Interviewer: The target is a thioredoxin family protein from Bacteroidota: MKKTVYILMLLFFTGISLKAQSNIAPLADKAALETAVKNNEKAVVICAAEWCEYCKAFLPKVEKIISDHENVKFFRINYDENVGLFQAEGIEATPTVKLYKNGLKTNEMVIIETAPLQEKLRDF

The starting antibody Fv is: VH: EVQLVQSGAEVKKPGESLKISCKGSGYDFTFHPLGWVRQMPGEGLEWLGIIYPSNSKAKYSPSFQGQVTISVDKSINTAYLHWSSLKASDTAMYFCARKLPLNPYVPSLLHYFDPWGQGTLVTVSS VL: EIQMTQSPSTLSASVGDRVTITCRASQSISNYLAWYQQKPGKAPKLLIYKASNLQSGVPSRFSASGSGTEFTLTISGLQPDDFATYYCQQALNLPLAFGQGTKVEIK

The predicted pose of the binder on its target:
């Protein structure tokens, strides 16, 4: 059973009205990013912005492929709350997808379609 | 071709309201933020703020916060600069400018501007 | 807030000259700097982005370099069309800031 199903079931038992949730977990800040990439052998981090129309179109496409990569954890981080982090990381555009293996960044790409990401994940 | 066409010159008195416009064409308006820049007579360029059409939110220079309102009507690809009460010190040329994208369909996080509108001269005098 | 300082304020030159304009940032902006050209009565035109990249359609006699806090714009072989005012602009952080401008005049 996917993690999303367990999360939805857990929220239901707390009396919260459940709606479809994203399998791409939000990261609030640098500390959350560091924890996420440290605690997961393989992580994908999508650097996005709320005003980015391509990000709005891209994130649903990523949601559709998550189940094909069960050993990979997917995250997103928002530019508008993390301007300093994006600058320190040299991120100049959104969406930017970063791959981490064992806490170390292995790839970075600016993409709006999932095919390049899936290609990299094939041998990840 | 990407174009920004601004509304015509305005002559106003102190205390009057004014809304000037900047209409974008030749690109997907909602994908590209628009900046507003002021140039007082014989002076340099001053950044006023930027509007993000995707979420209709603006960010302002601290020097202009509360003095102007930047807005957008996405249905007609138009951004606005609005004064509720003009001052003589608002006399200037006002430009809109599109934030340069990284490539034809991916916005940049860096703030470069191309193209610029032709400018709107606002004259406020008693 | 990042402040931008240009020098000189005015520069007199002849056709064919090599001219250099300097821009300083009050703190490091990496290479996130733009140069604009403005002729009287006209809108600014983007010349250089990311400190050294020529915008499409800009003549190759324009070049620029720098990083951190110090940046230069160079025109090699000045042409009549180049007599204008030039502005640098930091492109890293809001609020944005322009230099005060450098007017290049015919000698």
């Amino acid at each position: 059973m996917k993690k999303t199903v367990y999360i939805l079931m857990l929220l239901f038992f707390t009396g919260i009205s459940l709606k479809a949730q994203s399998n791409i977990a939000p990261l609030a800040d640098k500390a959350a990013l560091e924890t996420a990439v440290k605690n997961n052998e393989k992580a994908v981090v999508i650097c996005a912005a709320e005003w980015c129309e391509y990000c709005k179109a891209f994130l649903p496409k990523v949601e559709k492929i998550i189940s094909d990569h069960e050993n990979v954890k997917f995250f997103r981080i928002n530019y508008d709350e993390n301007v300093g982090l994006f600058q320190a990381e040299g991120i100049e555009a959104t969406p930017t997808v970063k791959l981490y293996k064992n806490g170390l960044k292995t790839n970075e790409m600016v993409i709006i379609e999932t095919a390049p990401l899936q290609e990299k994940l094939r041998d990840f | 071709e990407v174009q920004l066409v601004q509304s015509g010159a305005e002559v106003k008195k102190p205390g009057e309201s004014l809304k000037i416009s900047c209409k974008g064409s030749g690109y997907d308006f909602t994908f590209h933020p628009l900046g507003w820049v002021r140039q007082m007579p014989g002076e340099g360029l001053e950044w006023l703020g930027i509007i993000y059409p995707s979420n209709s939110k603006a960010k302002y220079s601290p020097s202009f916060q509360g003095q102007v309102t930047i807005s957008v009507d996405k249905s007609i690809n138009t951004a606005y600069l609005h004064w509720s009460s003009l001052k003589a010190s608002d006399t200037a040329m006002y430009f809109c400018a599109r934030k340069l994208p990284l490539n034809p369909y991916v916005p940049s996080l860096l703030h470069y501007f191309d193209p610029w509108g032709q400018g709107t001269l606002v004259t406020v005098s008693s | 807030e990042i402040q931008m300082t240009q020098s000189p304020s005015t520069l007199s030159a002849s056709v064919g000259d090599r001219v250099t304009i300097t821009c300083r940032a009050s703190q490091s902006i990496s290479n996130y700097l733009a140069w604009y050209q403005q002729k009287p009565g006209k809108a600014p035109k983007l010349l250089i982005y990311k400190a050294s990249n020529l915008q499409s359609g800009v003549p190759s006699r324009f070049s620029a370099s720098g990083s951190g806090t110090e940046f230069t714009l160079t025109i090699s072989g000045l042409q009549p069309d180049d007599f204008a005012t030039y502005y640098c602009q930091q492109a890293l952080n809001l609020p944005l800031a322009f230099g005060q401008g450098t007017k290049v005049e015919i000698k």

Designer: All structures and binding changes here are computed predictions, not measurements.

Interviewer: The first step is H:N103Q, with H: and L: marking the heavy and light chains, each numbered sequentially. H:Asn103, in CDR-H3, has no lasting contact with the target. Which is predicted to bind more strongly, the variant or the start?

Designer: Neither; they look equivalent, so the starting design stays. Glutamine also finds no steady partner, which probably explains why a longer amide adds nothing. Contacts from H:Pro107 to target Trp51 and from H:Ser108 to the target Glu92 backbone drop out at no evident cost.

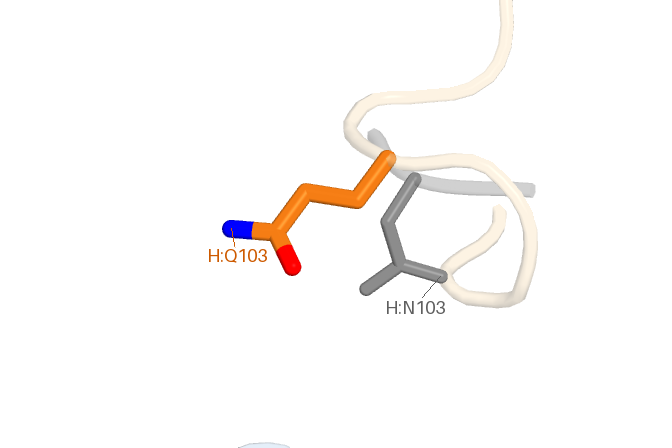
H:N103Q, with no target residue close enough to draw; close-ups show old side chains in gray, new ones in orange and target residues in blue. Each close-up shows one of several predicted models, with close polar atoms joined by dashes; only those that persist from model to model count as bonds in the text.

Interviewer: Next is H:Y52R/S108G. H:Tyr52, in CDR-H2, rests against target Trp51, and H:Ser108 hydrogen-bonds to the target Glu92 backbone. Which way does the pair push binding?

Designer: Sharply downward in the prediction, with no reliable placement of the antibody. Losing an aromatic partner for the tryptophan could hurt, as could a floppier CDR-H3, but this step cannot separate the two.

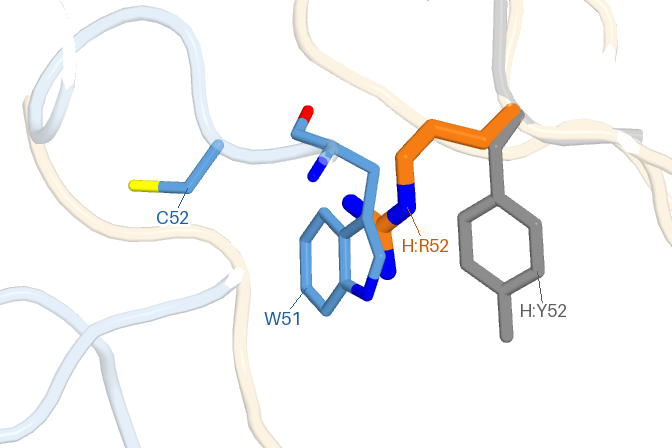
H:Y52R, laid onto the earlier design's pose, with target Trp51 and Cys52.

Interviewer: Take H:Y52E alone, replacing that same ring against target Trp51. How would you summarise the consequence?

Designer: Reduced predicted binding, and the pose is again uncertain. Both charged replacements are consistent with target Trp51 preferring a neutral aromatic neighbour, though only this one isolates the position. The tyrosine stays.

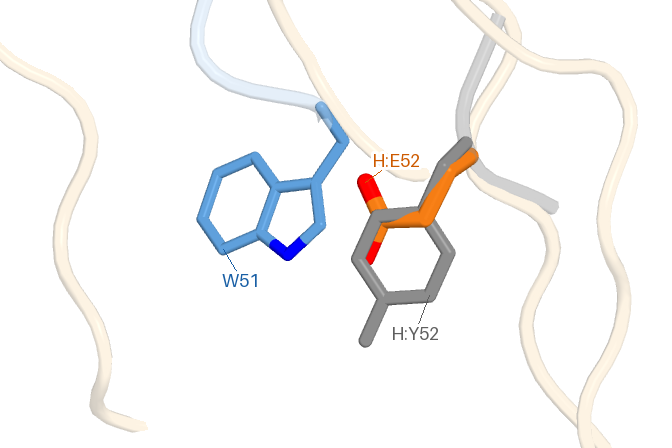
H:Y52E with target Trp51.

Interviewer: In CDR-H3, H:Pro107 lies against target Trp51 and Tyr54. How does H:P107I rank against the starting design?

Designer: The variant appears stronger in the prediction and becomes the best design so far. Isoleucine keeps both contacts, reaches target Cys52 and forms a backbone-to-backbone hydrogen bond with target Thr94. Proline has no backbone NH to donate, so freeing that group may be the benefit. The loop also adjusts: H:Pro104 takes over from H:Tyr105 in hydrogen-bonding to target Tyr54, H:Val106 meets target Ala93, and H:Ser108 loses its bond.

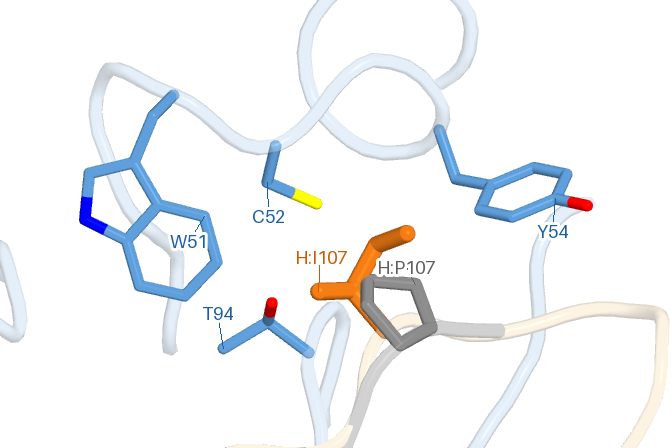
H:P107I with target Trp51, Cys52, Tyr54 and Thr94.

Interviewer: L:Leu92, in CDR-L3, touches target Gln87 and hydrogen-bonds to it through its own backbone. Where does L:L92N send binding?

Designer: Nowhere; the prediction stays put, and leucine is retained. Asparagine gives up the packing but keeps the backbone bond, suggesting that the side chain matters little here.

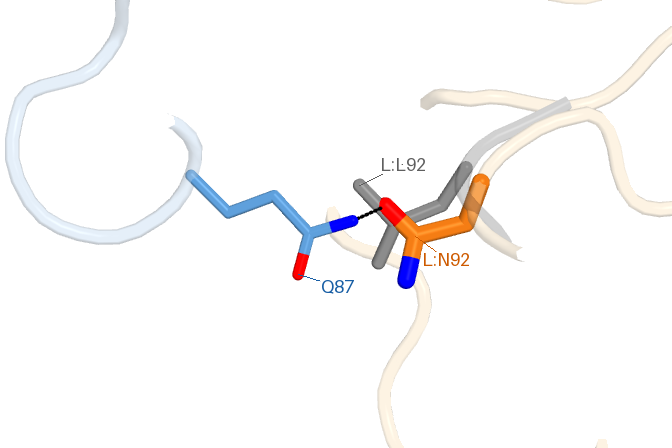
L:L92N with target Gln87.

Interviewer: Now H:I107A with L:N93I. H:Ile107 contacts target Trp51, Cys52 and Tyr54 and bonds to the Thr94 backbone, while L:Asn93 hydrogen-bonds to target Gln87. What is the net effect?

Designer: Greatly enhanced predicted binding, so both mutations are carried forward. H:Ala107 lets go of target Tyr54 but keeps the rest, including the backbone bond. L:Ile93 trades its predecessor's hydrogen bond for a nonpolar contact with target Val83. A smaller residue may seat CDR-H3 better, or the new hydrophobic contact may help; neither mutation can be credited alone.

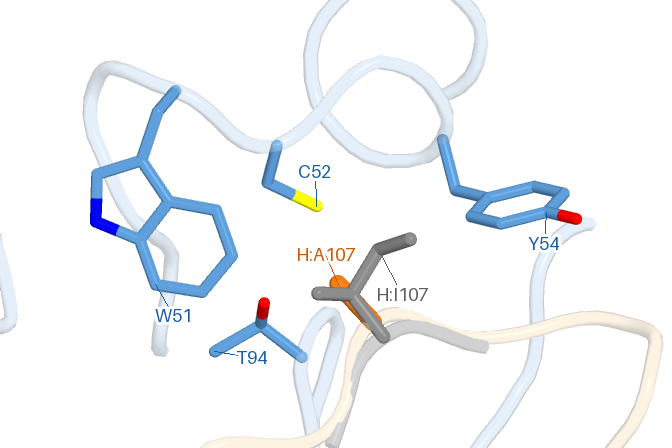
H:I107A with target Trp51, Cys52, Tyr54 and Thr94.

Interviewer: H:Leu110 leans on target Glu92. Which binds more strongly, H:L110S or the best design so far?

Designer: The best design so far is predicted to, so leucine stays. Serine only grazes target Glu92. Despite its charge, glutamate has a nonpolar stem, which leucine probably covers better than a short polar side chain can.

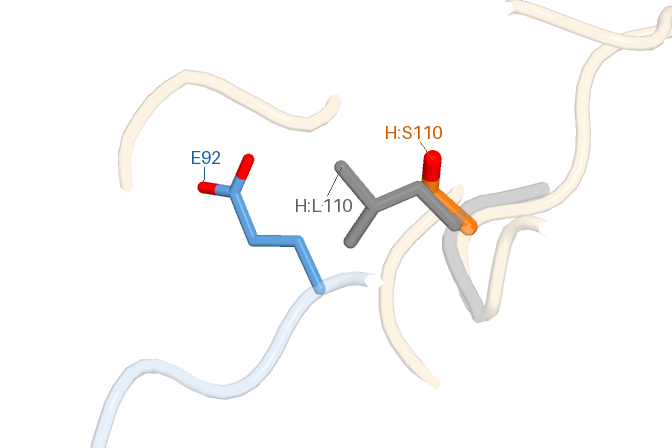
H:L110S with target Glu92.

Interviewer: Consider H:F31S/L109S. H:Phe31, in CDR-H1, sits against target Glu53 and Tyr54. H:Leu109 nestles among target Trp51, Tyr79, Phe86 and Ile91 through Thr94, with a backbone-to-backbone bond to Glu92. In which direction does binding move?

Designer: Far downward, by the prediction, and no dependable pose emerges. Both mutations strip away hydrophobic surface. Emptying the pocket around H:Leu109 is a plausible cause, but the lost phenyl ring could contribute too.

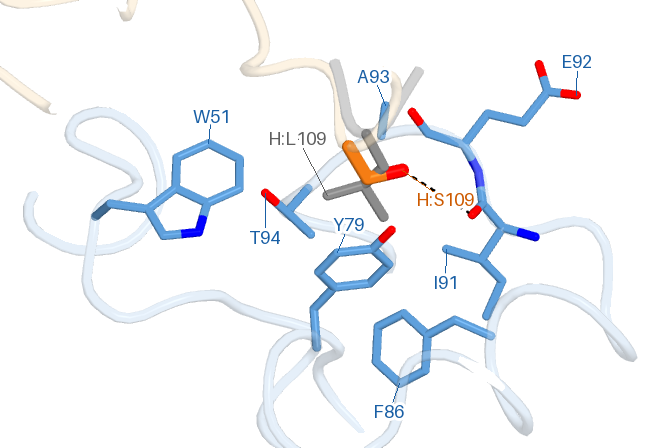
H:L109S with target Trp51, Tyr79, Phe86 and Ile91 through Thr94.

Interviewer: H:Y105F/L109W puts a larger residue in that pocket and removes the hydroxyl from H:Tyr105, which now touches target Ile112. What does that do?

Designer: Predicted binding is greatly reduced, and the complex cannot be placed with confidence. Tryptophan may be too bulky for a space that suits leucine, although the lost hydroxyl cannot be ruled out.

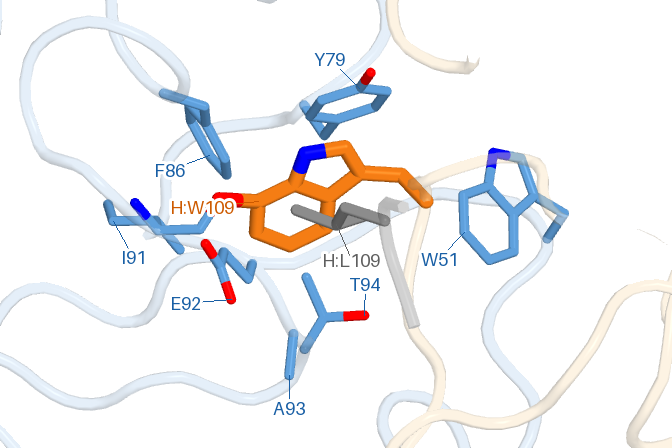
H:L109W with target Trp51, Tyr79, Phe86 and Ile91 through Thr94.

Interviewer: H:L109R changes only the leucine in that pocket. How does it compare with the best design so far?

Designer: The leucine version is predicted to bind far more strongly and is kept. Arginine retains the backbone bond and much of the packing, and adds a hydrogen bond to the target Ile91 backbone. However, it loses target Ala93 and Thr94, while H:Thr30 leaves target Glu53 and L:Leu92 loses its bond to target Gln87. The new bond probably cannot repay the cost of putting a long, charged side chain among aromatic and aliphatic ones.

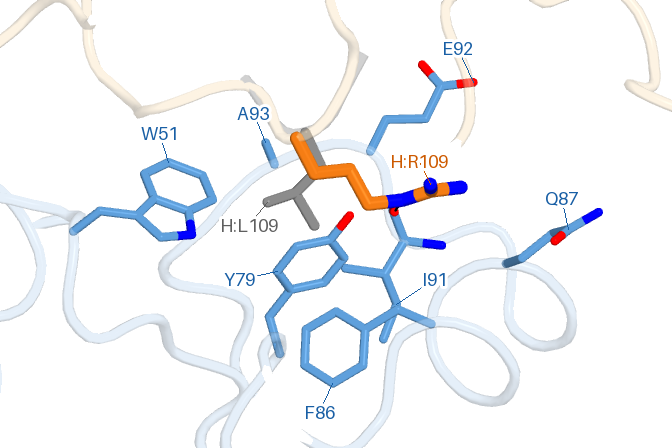
H:L109R with target Trp51, Tyr79, Phe86, Gln87 and Ile91 through Ala93.

Interviewer: H:Val106 makes nonpolar contacts with target Ala93 and Val110. Which way does H:V106S shift binding?

Designer: Upward in the prediction, making this the best design so far. Serine merely brushes target Tyr54, Ala93, Thr94 and Val110. Elsewhere, H:Thr30 gains a hydrogen bond to target Glu53, and L:Ile93 slips off target Val83. The local contacts don't explain the gain; perhaps the loop settles more easily without valine's branching.

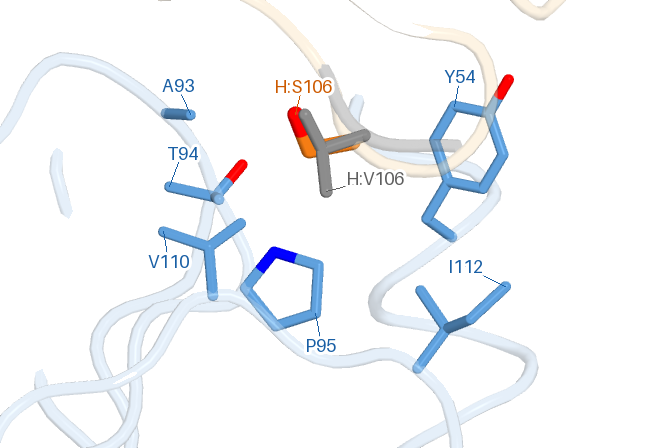
H:V106S with target Tyr54, Ala93, Thr94, Pro95, Val110 and Ile112.

Interviewer: H:F31Y adds a hydroxyl to the ring lying against target Glu53 and Tyr54. What is the consequence?

Designer: Essentially unaltered predicted binding, so phenylalanine remains. Tyrosine touches the same residues and makes no new hydrogen bond, suggesting that the ring does the work in both.

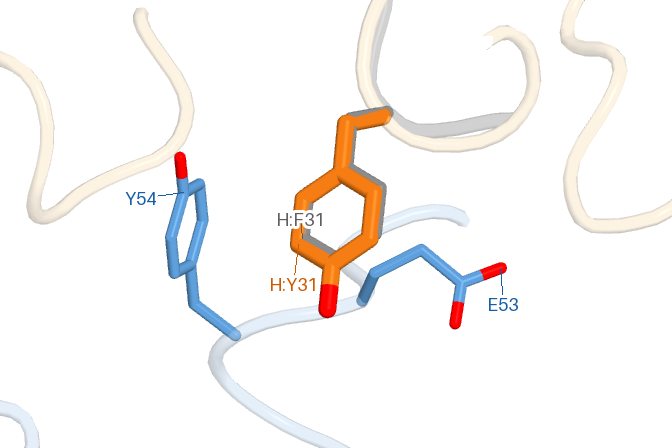
H:F31Y with target Glu53 and Tyr54.

Interviewer: Then comes H:S54L/L109E. H:Ser54, in CDR-H2, touches target Trp51 and Glu53 and hydrogen-bonds to Glu53 and Lys56, while H:Leu109 fills its pocket. How does the variant rank?

Designer: The best design so far is predicted to be much stronger, and the variant has no trustworthy pose. Leucine cannot make serine's side-chain hydrogen bonds, and glutamate brings a charge to a largely hydrophobic site. Either could be responsible.

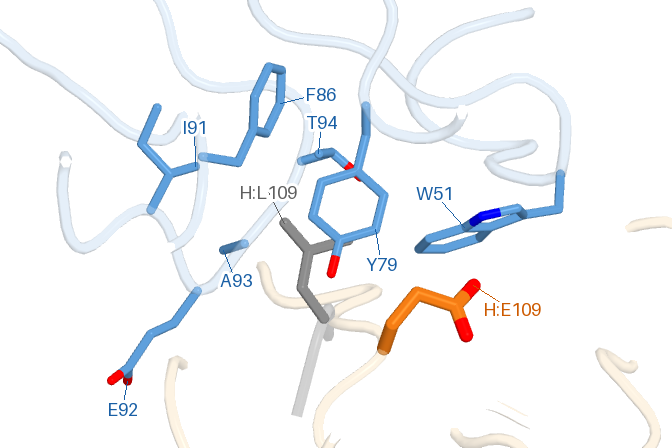
H:L109E with target Trp51, Tyr79, Phe86 and Ile91 through Thr94.

Interviewer: H:Ser106 only skims target Tyr54, Ala93, Thr94 and Val110. Where does H:S106N take binding?

Designer: The prediction hardly moves, so serine stays. Asparagine restores packing against target Ala93 and Val110, H:Lys59 gains a salt bridge with target Asp80, and L:Ile93 returns to target Val83, while H:Ala107 loses target Trp51. Since both polar residues do about equally well, packing here seems less important than the loop's fit.

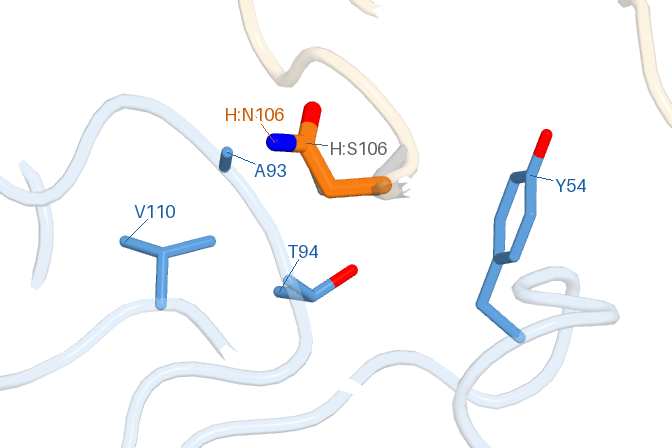
H:S106N with target Tyr54, Ala93, Thr94 and Val110.

Interviewer: Which design is best overall?

Designer: The one carrying H:V106S/P107A and L:N93I, which has a confidently modelled interface and is predicted to bind far better than the start: VH: EVQLVQSGAEVKKPGESLKISCKGSGYDFTFHPLGWVRQMPGEGLEWLGIIYPSNSKAKYSPSFQGQVTISVDKSINTAYLHWSSLKASDTAMYFCARKLPLNPYSASLLHYFDPWGQGTLVTVSS VL: EIQMTQSPSTLSASVGDRVTITCRASQSISNYLAWYQQKPGKAPKLLIYKASNLQSGVPSRFSASGSGTEFTLTISGLQPDDFATYYCQQALILPLAFGQGTKVEIK

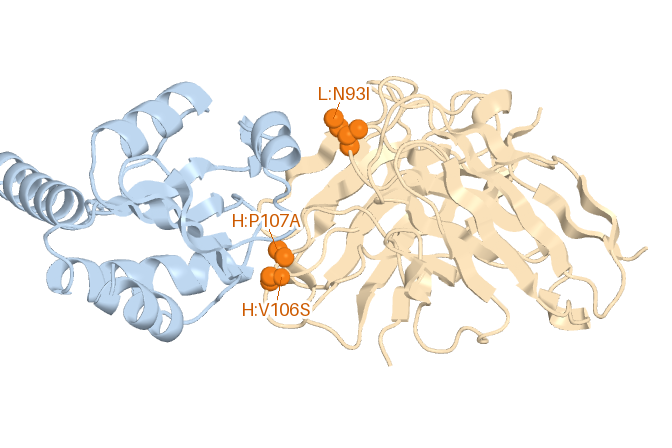
The whole final complex, with the target in pale blue, the binder in pale orange and side chains that differ from the start as orange spheres.

Interviewer: What does this target want from a binder?

Designer: The predictions favor leucine at H:109, in the pocket lined by target Trp51, Tyr79, Phe86 and Ile91. They also favor a residue at H:107, such as alanine, whose backbone can bond with target Thr94, and a small polar neighbour at H:106.

Around that core, they favor H:Tyr52 against target Trp51 and H:Leu110 against target Glu92, which also takes a hydrogen bond from L:Tyr32 and a salt bridge from L:Lys50. Either phenylalanine or tyrosine suits H:31, beside target Glu53 and Tyr54. The best design keeps H:Ser54 bonded to target Glu53 and Lys56, and its L:Ile93 ends up against target Gln87, though neither position is varied alone.

The choices they disfavor are arginine at H:109, glutamate at H:52, serine at H:110 and proline at H:107. Serine, tryptophan and glutamate at H:109 also look risky, though each appears only alongside another mutation.